The target is 7,8-dihydroneopterin aldolase from Verrucomicrobiota.

Target sequence: MSRRLDTVFLEGVELFGYIGVLEHEKRNGQTFYIDVELGVDLRNAGRSDILAQTVSYAEVFSLAEQLMDEARCDLIESYAEQLSEEIFSYFDLVRTTCITVRKPEAPIDGKFRAAGITIRRERDE

Starting nanobody, numbered sequentially: QLQLVESGGGLVQAGGSMRLSCAASRNSIFSWMGWHRQAPGKQRELVAKIRLRRTDYADSVKGRFTISRDNTKNTVYLQMNSLKVEDTAVYYCAAEGLPTGEVYWGQGTQVTVSS

Predicted complex (target, then binder):
């Protein structure tokens, strides 16, 4: 029996927020880009065509958006961790999360498209 | 249809404590859940609100009331300590659902604080 999970995903979610260590980041805010990949078994939803048997990416988007609006943490790692926790709390079907947060305006001397992090989590049961 | 069901109200002596509960009839993502109250002859006012990670309180209840959610996110509690006669009101649970932003209200539960 395969243990490979299917994926529900959002890619390139653009959200404005106030995450950052520096005072101007906390005061002025900046744009972040979020990717979310959720490990789920989609066979039941695919066979039944029943919406309740999958994970709504519209709800995942709303959760990411609401959490960003509230966020006042220093680290994008903290945002990603909190988003993973909220996803596991709201969506029983989700077995794994992979969350990337990109910060294109990272205060680094040099040329780059963005700095960011990716976290990967499995549901603790 | 989604319903909010309050419980825990009643009569309590001044200085006492009471805990209100409000449960949503199904799991939903709420941008906030909270409590408003309406005393006789007064307008309904916010008491406490809990969002995903933040809480807000009316100044008149800070330090005495505590709002919390269970880990399923579908039930909210209001722990009311050091109750005063002026806390007497009908307490309404409210919540804003995502992604639509529709606001739901409970039927209300009476809290009466006697001197």

All structures and outcomes here are computed predictions, not measurements.

## Design 1: positions 28 and 29

With Ser28→Ile and Ile29→Phe in the nanobody's CDR1, predicted binding is severely impaired. Originally, Ser28 grazes target Tyr90, and Ile29 rests against target Glu59 and Tyr90. The variant cannot be placed reliably, so crowding by the larger side chains is only a guess. The starting nanobody remains the current lead.

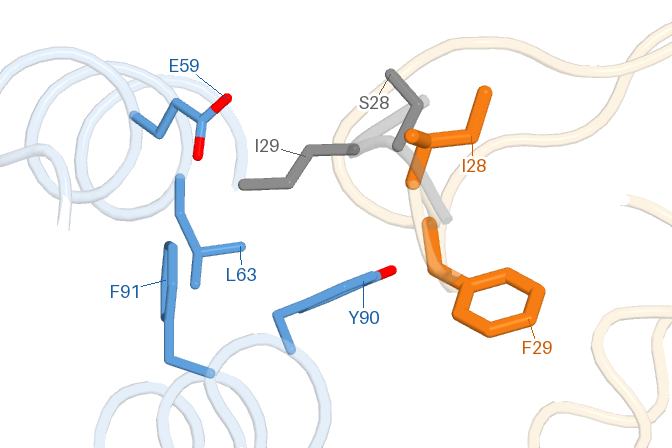
Ser28→Ile and Ile29→Phe near target Glu59 and Tyr90, with old side chains gray, new ones orange and target residues blue. Only one of the repeated predictions is pictured each time, with dashes for its possible hydrogen bonds; the text counts only contacts that most of the models share.

## Design 2: position 29

Swapped into the current lead, Ile29→Leu leaves predicted binding about the same. Leucine keeps the contacts with target Glu59 and Tyr90 and also reaches Leu63. The site seems to accept either aliphatic isomer, and Ile29 stays.

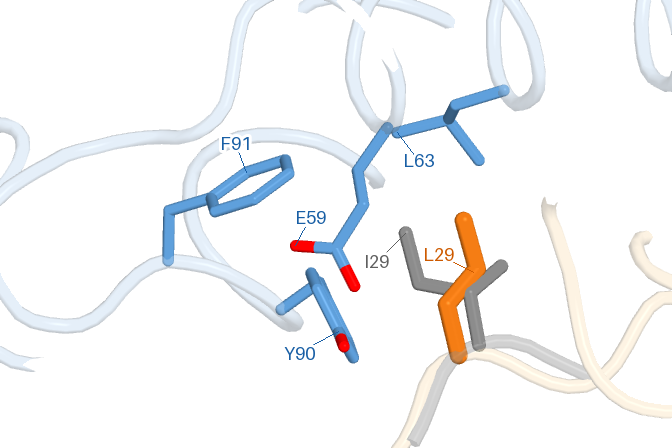
Ile29→Leu beside target Glu59, Leu63 and Tyr90.

## Design 3: positions 52 and 53

For Leu52→His with Arg53→Ser in CDR2, modelled affinity is greatly diminished. In the current lead, Leu52 lies among target Leu63, Leu67 and Tyr90, while Arg53 forms salt bridges with target Glu85 and Glu86. No dependable complex emerges, plausibly because hydrophobic packing and charge pairing suffer together.

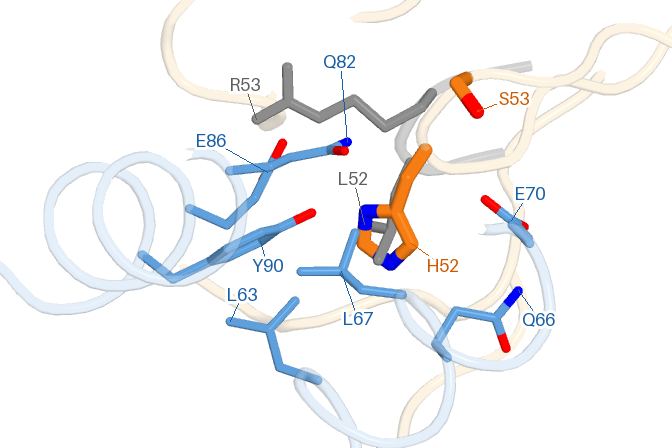
Leu52→His and Arg53→Ser among target Leu63, Leu67, Glu86 and Tyr90.

## Design 4: positions 52 and 54

Given Leu52→Ile and Arg54→His, the variant is expected to bind better than the current lead. Ile52 retains the backbone hydrogen bond to target Glu70 and most of leucine's packing, trading target Tyr90 for Glu86. Arg54 sits close to target Arg72, so a mostly neutral histidine may relieve repulsion while still hydrogen bonding to target Glu70, through its backbone. Neither substitution can be credited alone, and both are carried forward.

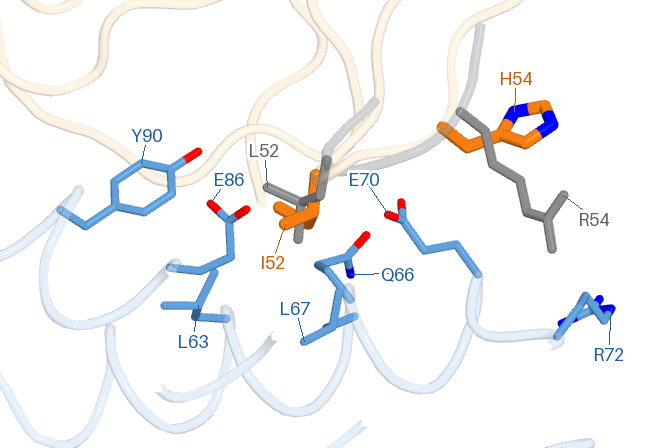
Leu52→Ile and Arg54→His with target Leu67, Glu70, Arg72 and Glu86.

## Design 5: positions 27 and 51

Asn27→His in CDR1 and Arg51→Gly in CDR2 send predicted affinity sharply down. Residue 27 switches its hydrogen bond from the backbone of target Tyr90 to target Glu59. Glycine gives up Arg51's salt bridges with target Asp69 and Glu70, offers no lasting contact in return, and may also loosen the loop.

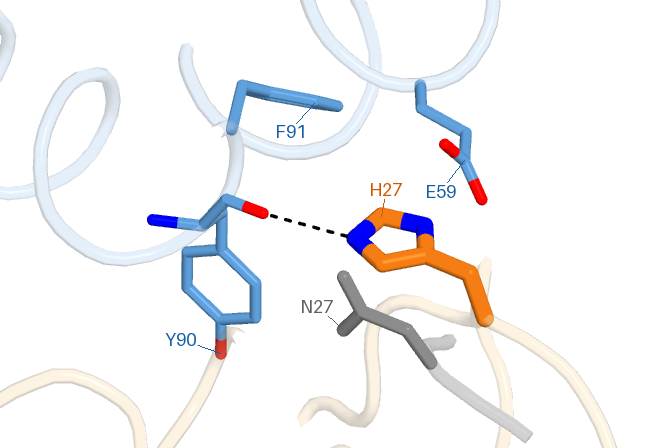
Asn27→His near target Glu59, Tyr90 and Phe91.

## Design 6: positions 52 and 98

Under Ile52→Arg and Leu98→Val, computed binding is much weaker. The current lead sets Ile52 against target Leu63 and Leu67, and CDR3's Leu98 against target Gln66. The variant's placement is uncertain, but a charge among leucines is probably costly, and valine has less reach than leucine.

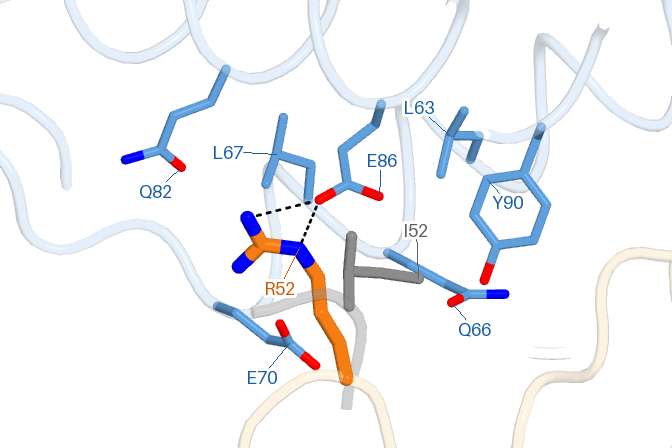
Ile52→Arg amid target Leu63, Leu67 and Glu86.

## Design 7: positions 51 and 96

Introduced into the current lead, Arg51→Tyr and Glu96→Arg boost predicted binding, and both are kept. Tyr51 leans on target Glu70 without arginine's salt bridges. In CDR3, Arg96 brushes target Gln66, whereas Glu96 has no stable partner. Reversing that charge may suit this acidic surface. Elsewhere, among other shifts, the binder's Ile29 gains contact with target Phe91, and Ile52 exchanges target Leu63 for Tyr90.

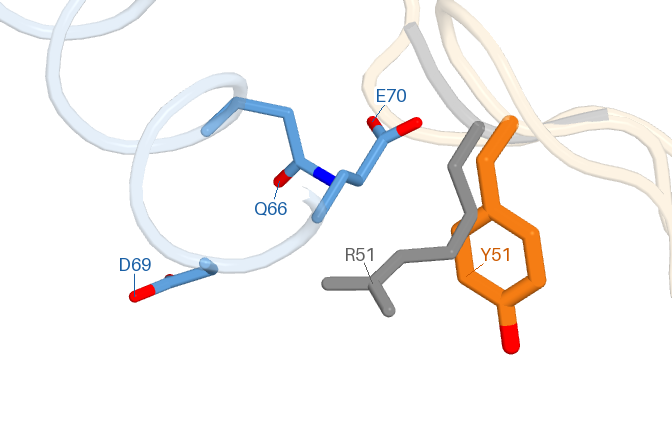
Arg51→Tyr beside target Gln66, Asp69 and Glu70.

## Design 8: positions 54 and 96

For His54→Tyr with Arg96→His, predicted affinity is far below the current lead's. Tyr54 only skims target Glu70, where His54 fits closely, and His96 loses the light touch on target Gln66. The binder's Tyr51 also comes away from target Glu70. Looser packing and reduced positive charge could both contribute.

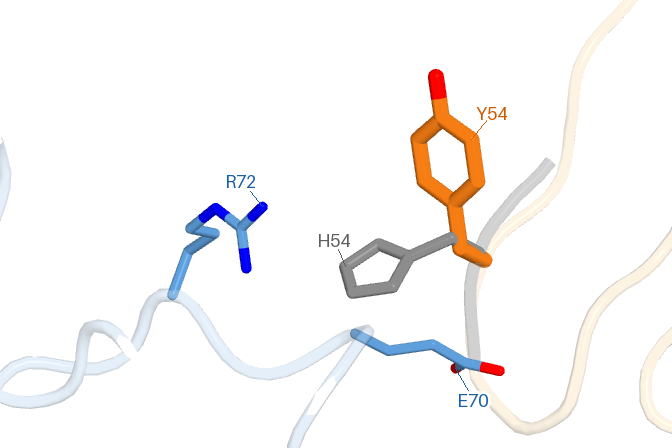
His54→Tyr near target Glu70 and Arg72.

## Design 9: positions 29 and 54

Given Ile29→Pro and His54→Trp, the variant is expected to fall short of the current lead. The nanobody docks differently, with residue 54 leaving target Glu70 for a patch that includes Leu67, Tyr79 and Gln82. Pro29 makes only glancing contact with target Ser89 and Tyr90, so tryptophan's broad footprint may come at the expense of CDR1's fit.

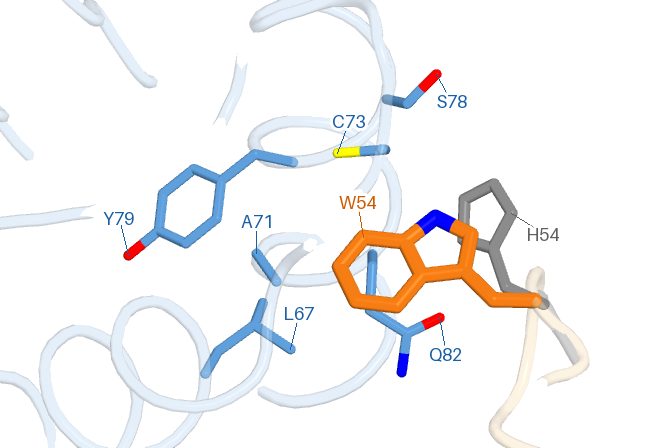
His54→Trp with target Leu67, Tyr79 and Gln82, the old binder overlaid on the new pose.

## Design 10: positions 52 and 53

Ile52→His with Arg53→Ser lowers computed affinity steeply, and no reliable binding mode is found. The pair removes the side chains that contact target Leu67 and Tyr90 and pair with target Glu85 and Glu86. The substitutions adopted since design 3 apparently cannot compensate.

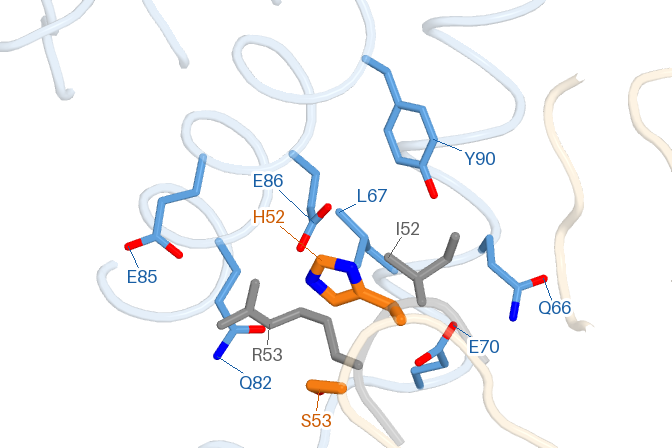
Ile52→His and Arg53→Ser, overlaid on the earlier pose, near target Leu67, Glu85, Glu86 and Tyr90.

## Design 11: positions 31 and 53

With Ser31→Met and Arg53→Ser, modelled binding is badly impaired. In the current lead, CDR1's small Ser31 fits against target Gln66. The variant has no trustworthy placement to inspect, but like the other Ser53 designs it lacks the charge that pairs with target Glu85 and Glu86.

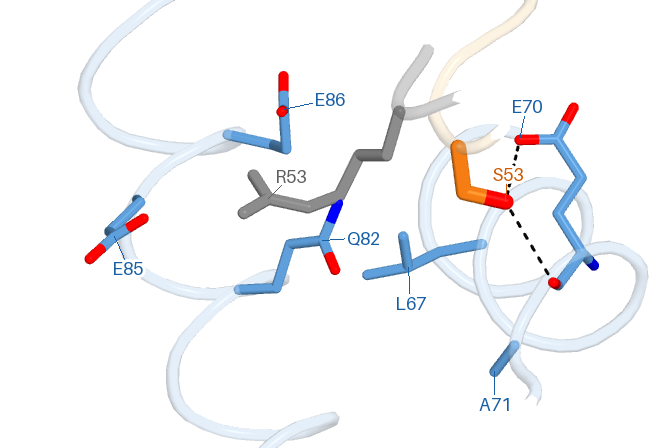
Arg53→Ser facing target Gln82, Glu85 and Glu86.

## Design 12: positions 51 and 52

Placed in the current lead, Tyr51→Lys and Ile52→Phe greatly weaken predicted binding. They replace the ring lying on target Glu70 and the compact side chain between target Leu67 and Tyr90. Phenylalanine may be too bulky, though the complex is too uncertain to show this.

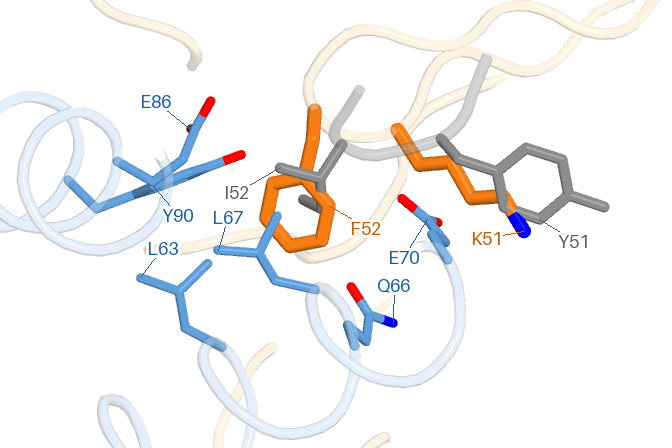
Tyr51→Lys and Ile52→Phe with target Leu67, Glu70 and Tyr90.

## Design 13: position 51

For the reversion Tyr51→Arg, predicted affinity is diminished. Both residues lie against target Glu70, and arginine does not recover its earlier salt bridges. This isolates a preference for tyrosine when the binder carries Arg96, although the contacts do not clearly explain it.

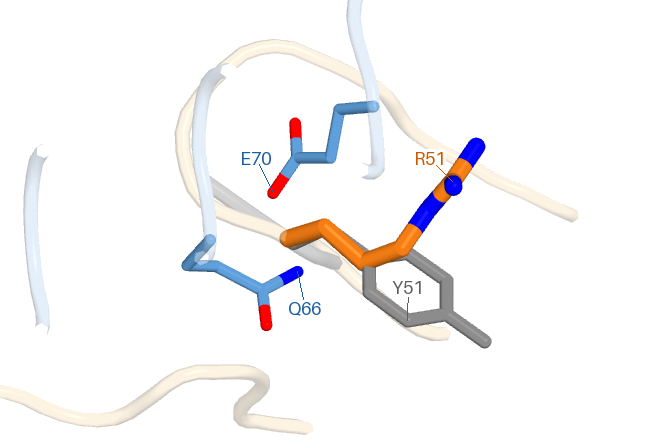
Tyr51→Arg beside target Gln66 and Glu70.

## Design 14: position 55

Given Thr55→Ile in CDR2, the variant is expected to roughly equal the current lead. Neither side chain engages the target consistently, which probably explains why trading a hydroxyl for hydrocarbon matters little. Thr55 stays.

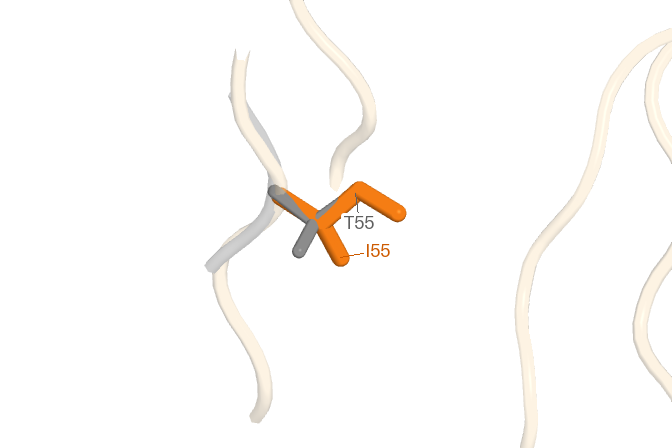
Thr55→Ile, with no target residue near enough to draw.

## Design 15: position 53

Arg53→His brings predicted affinity far down. Histidine keeps the packing with target Leu67 and Gln82 and the backbone hydrogen bond to target Glu70. However, the salt bridges to target Glu85 and Glu86 give way to a hydrogen bond with Glu86, and Ile52 loses target Tyr90. This single substitution suggests that arginine's charge and reach are central.

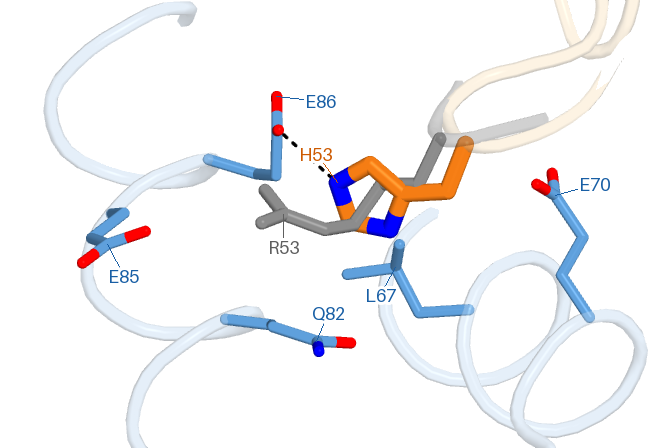
Arg53→His among target Leu67, Gln82, Glu85 and Glu86.

## Design 16: positions 31 and 98

Under Ser31→Ile and Leu98→Thr, computed binding is strongly impaired. Close contacts of residue 31 with target Gln66, and of residue 98 with target Ser62, become marginal. The binder's Ile29, Tyr51 and Ile52 each lose packing too, suggesting that the branched replacements disturb how the nanobody sits.

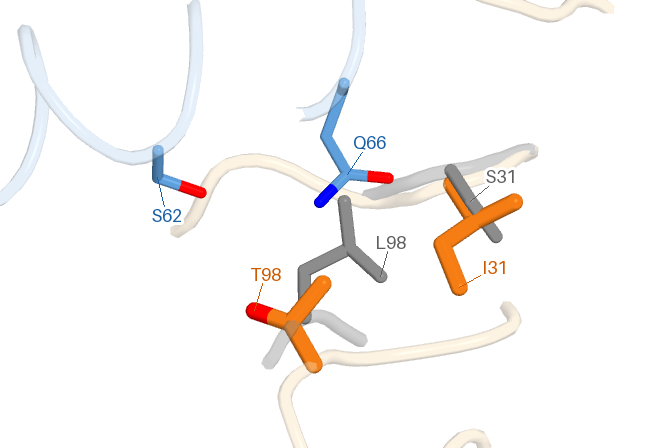
Ser31→Ile and Leu98→Thr near target Ser62 and Gln66, the old binder overlaid on the new pose.

## Design 17: position 96

Swapped into the current lead, Arg96→Asn weakens predicted binding. The faint contact with target Gln66 disappears, and the binder's Ile29 loses target Phe91. Since arginine touches so little, its value may lie in longer-range attraction to the acidic surface, which glutamate, asparagine and neutral histidine cannot supply.

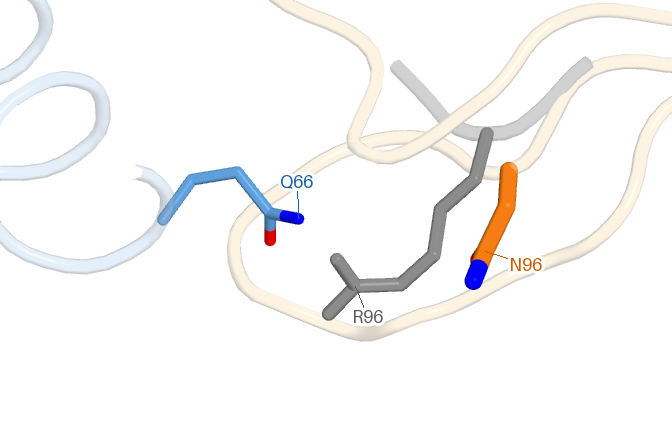
Arg96→Asn near target Gln66.

## Design 18: position 99

Pro99→Val in CDR3 moves predicted affinity up and is kept. Proline contacts target Ala58, whereas valine rests on target Glu59, and the neighbouring Leu98 gains packing with target Leu63 and Gln66. Removing proline's backbone constraint may let the loop settle along the helix.

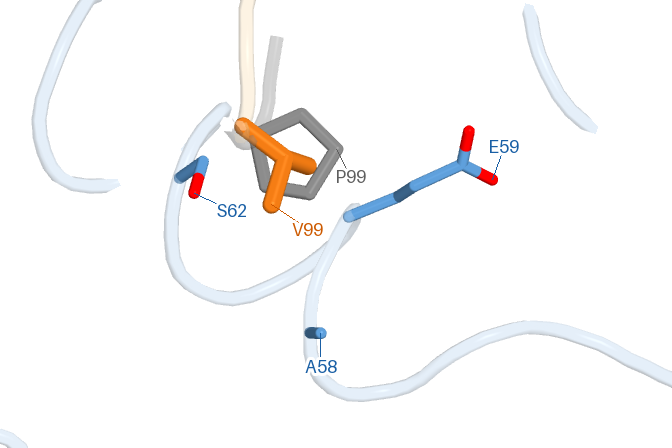
Pro99→Val beside target Ala58, Glu59 and Ser62.

## What the target wants

Design 18 is the best overall, with far better predicted binding than the start. It carries Arg51→Tyr, Leu52→Ile, Arg54→His, Glu96→Arg and Pro99→Val.

Final sequence: QLQLVESGGGLVQAGGSMRLSCAASRNSIFSWMGWHRQAPGKQRELVAKIYIRHTDYADSVKGRFTISRDNTKNTVYLQMNSLKVEDTAVYYCAARGLVTGEVYWGQGTQVTVSS

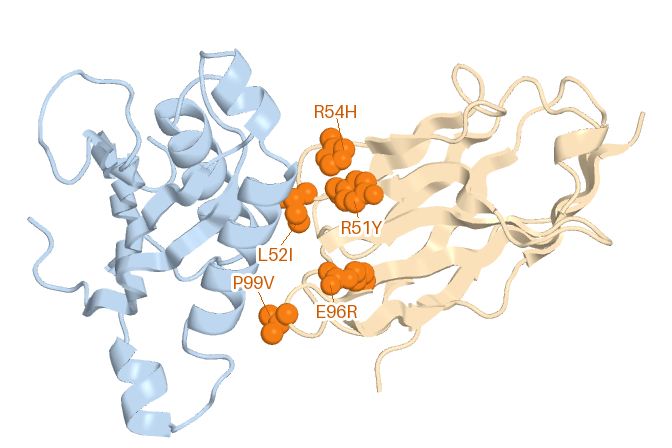
The final complex, with the target pale blue, the binder pale orange and side chains that differ from the start as orange spheres.

The predictions favor a binder that covers the hydrophobic patch formed by target Leu63, Leu67 and Tyr90 while complementing the surrounding glutamates. CDR2 supplies the core: a medium-sized aliphatic residue at 52 and arginine at 53, reaching target Glu85 and Glu86, with both backbones hydrogen bonded to target Glu70. Tyrosine at 51 and histidine at 54 are the favored flanking residues, though His54 is never tested alone.

Around this core, the predictions favor isoleucine or leucine at 29, arginine at 96 and valine at 99, with small Ser31 and hydrophobic Leu98 retained against target Gln66. The binder's framework residues Arg69 and Lys73 also contact target Tyr90, but are never varied.

The clearest thing to avoid is losing Arg53. Paired substitutions also argue, less directly, against aromatic or charged residues at 52, larger rings at 54, glycine at 51, and phenylalanine or proline at 29.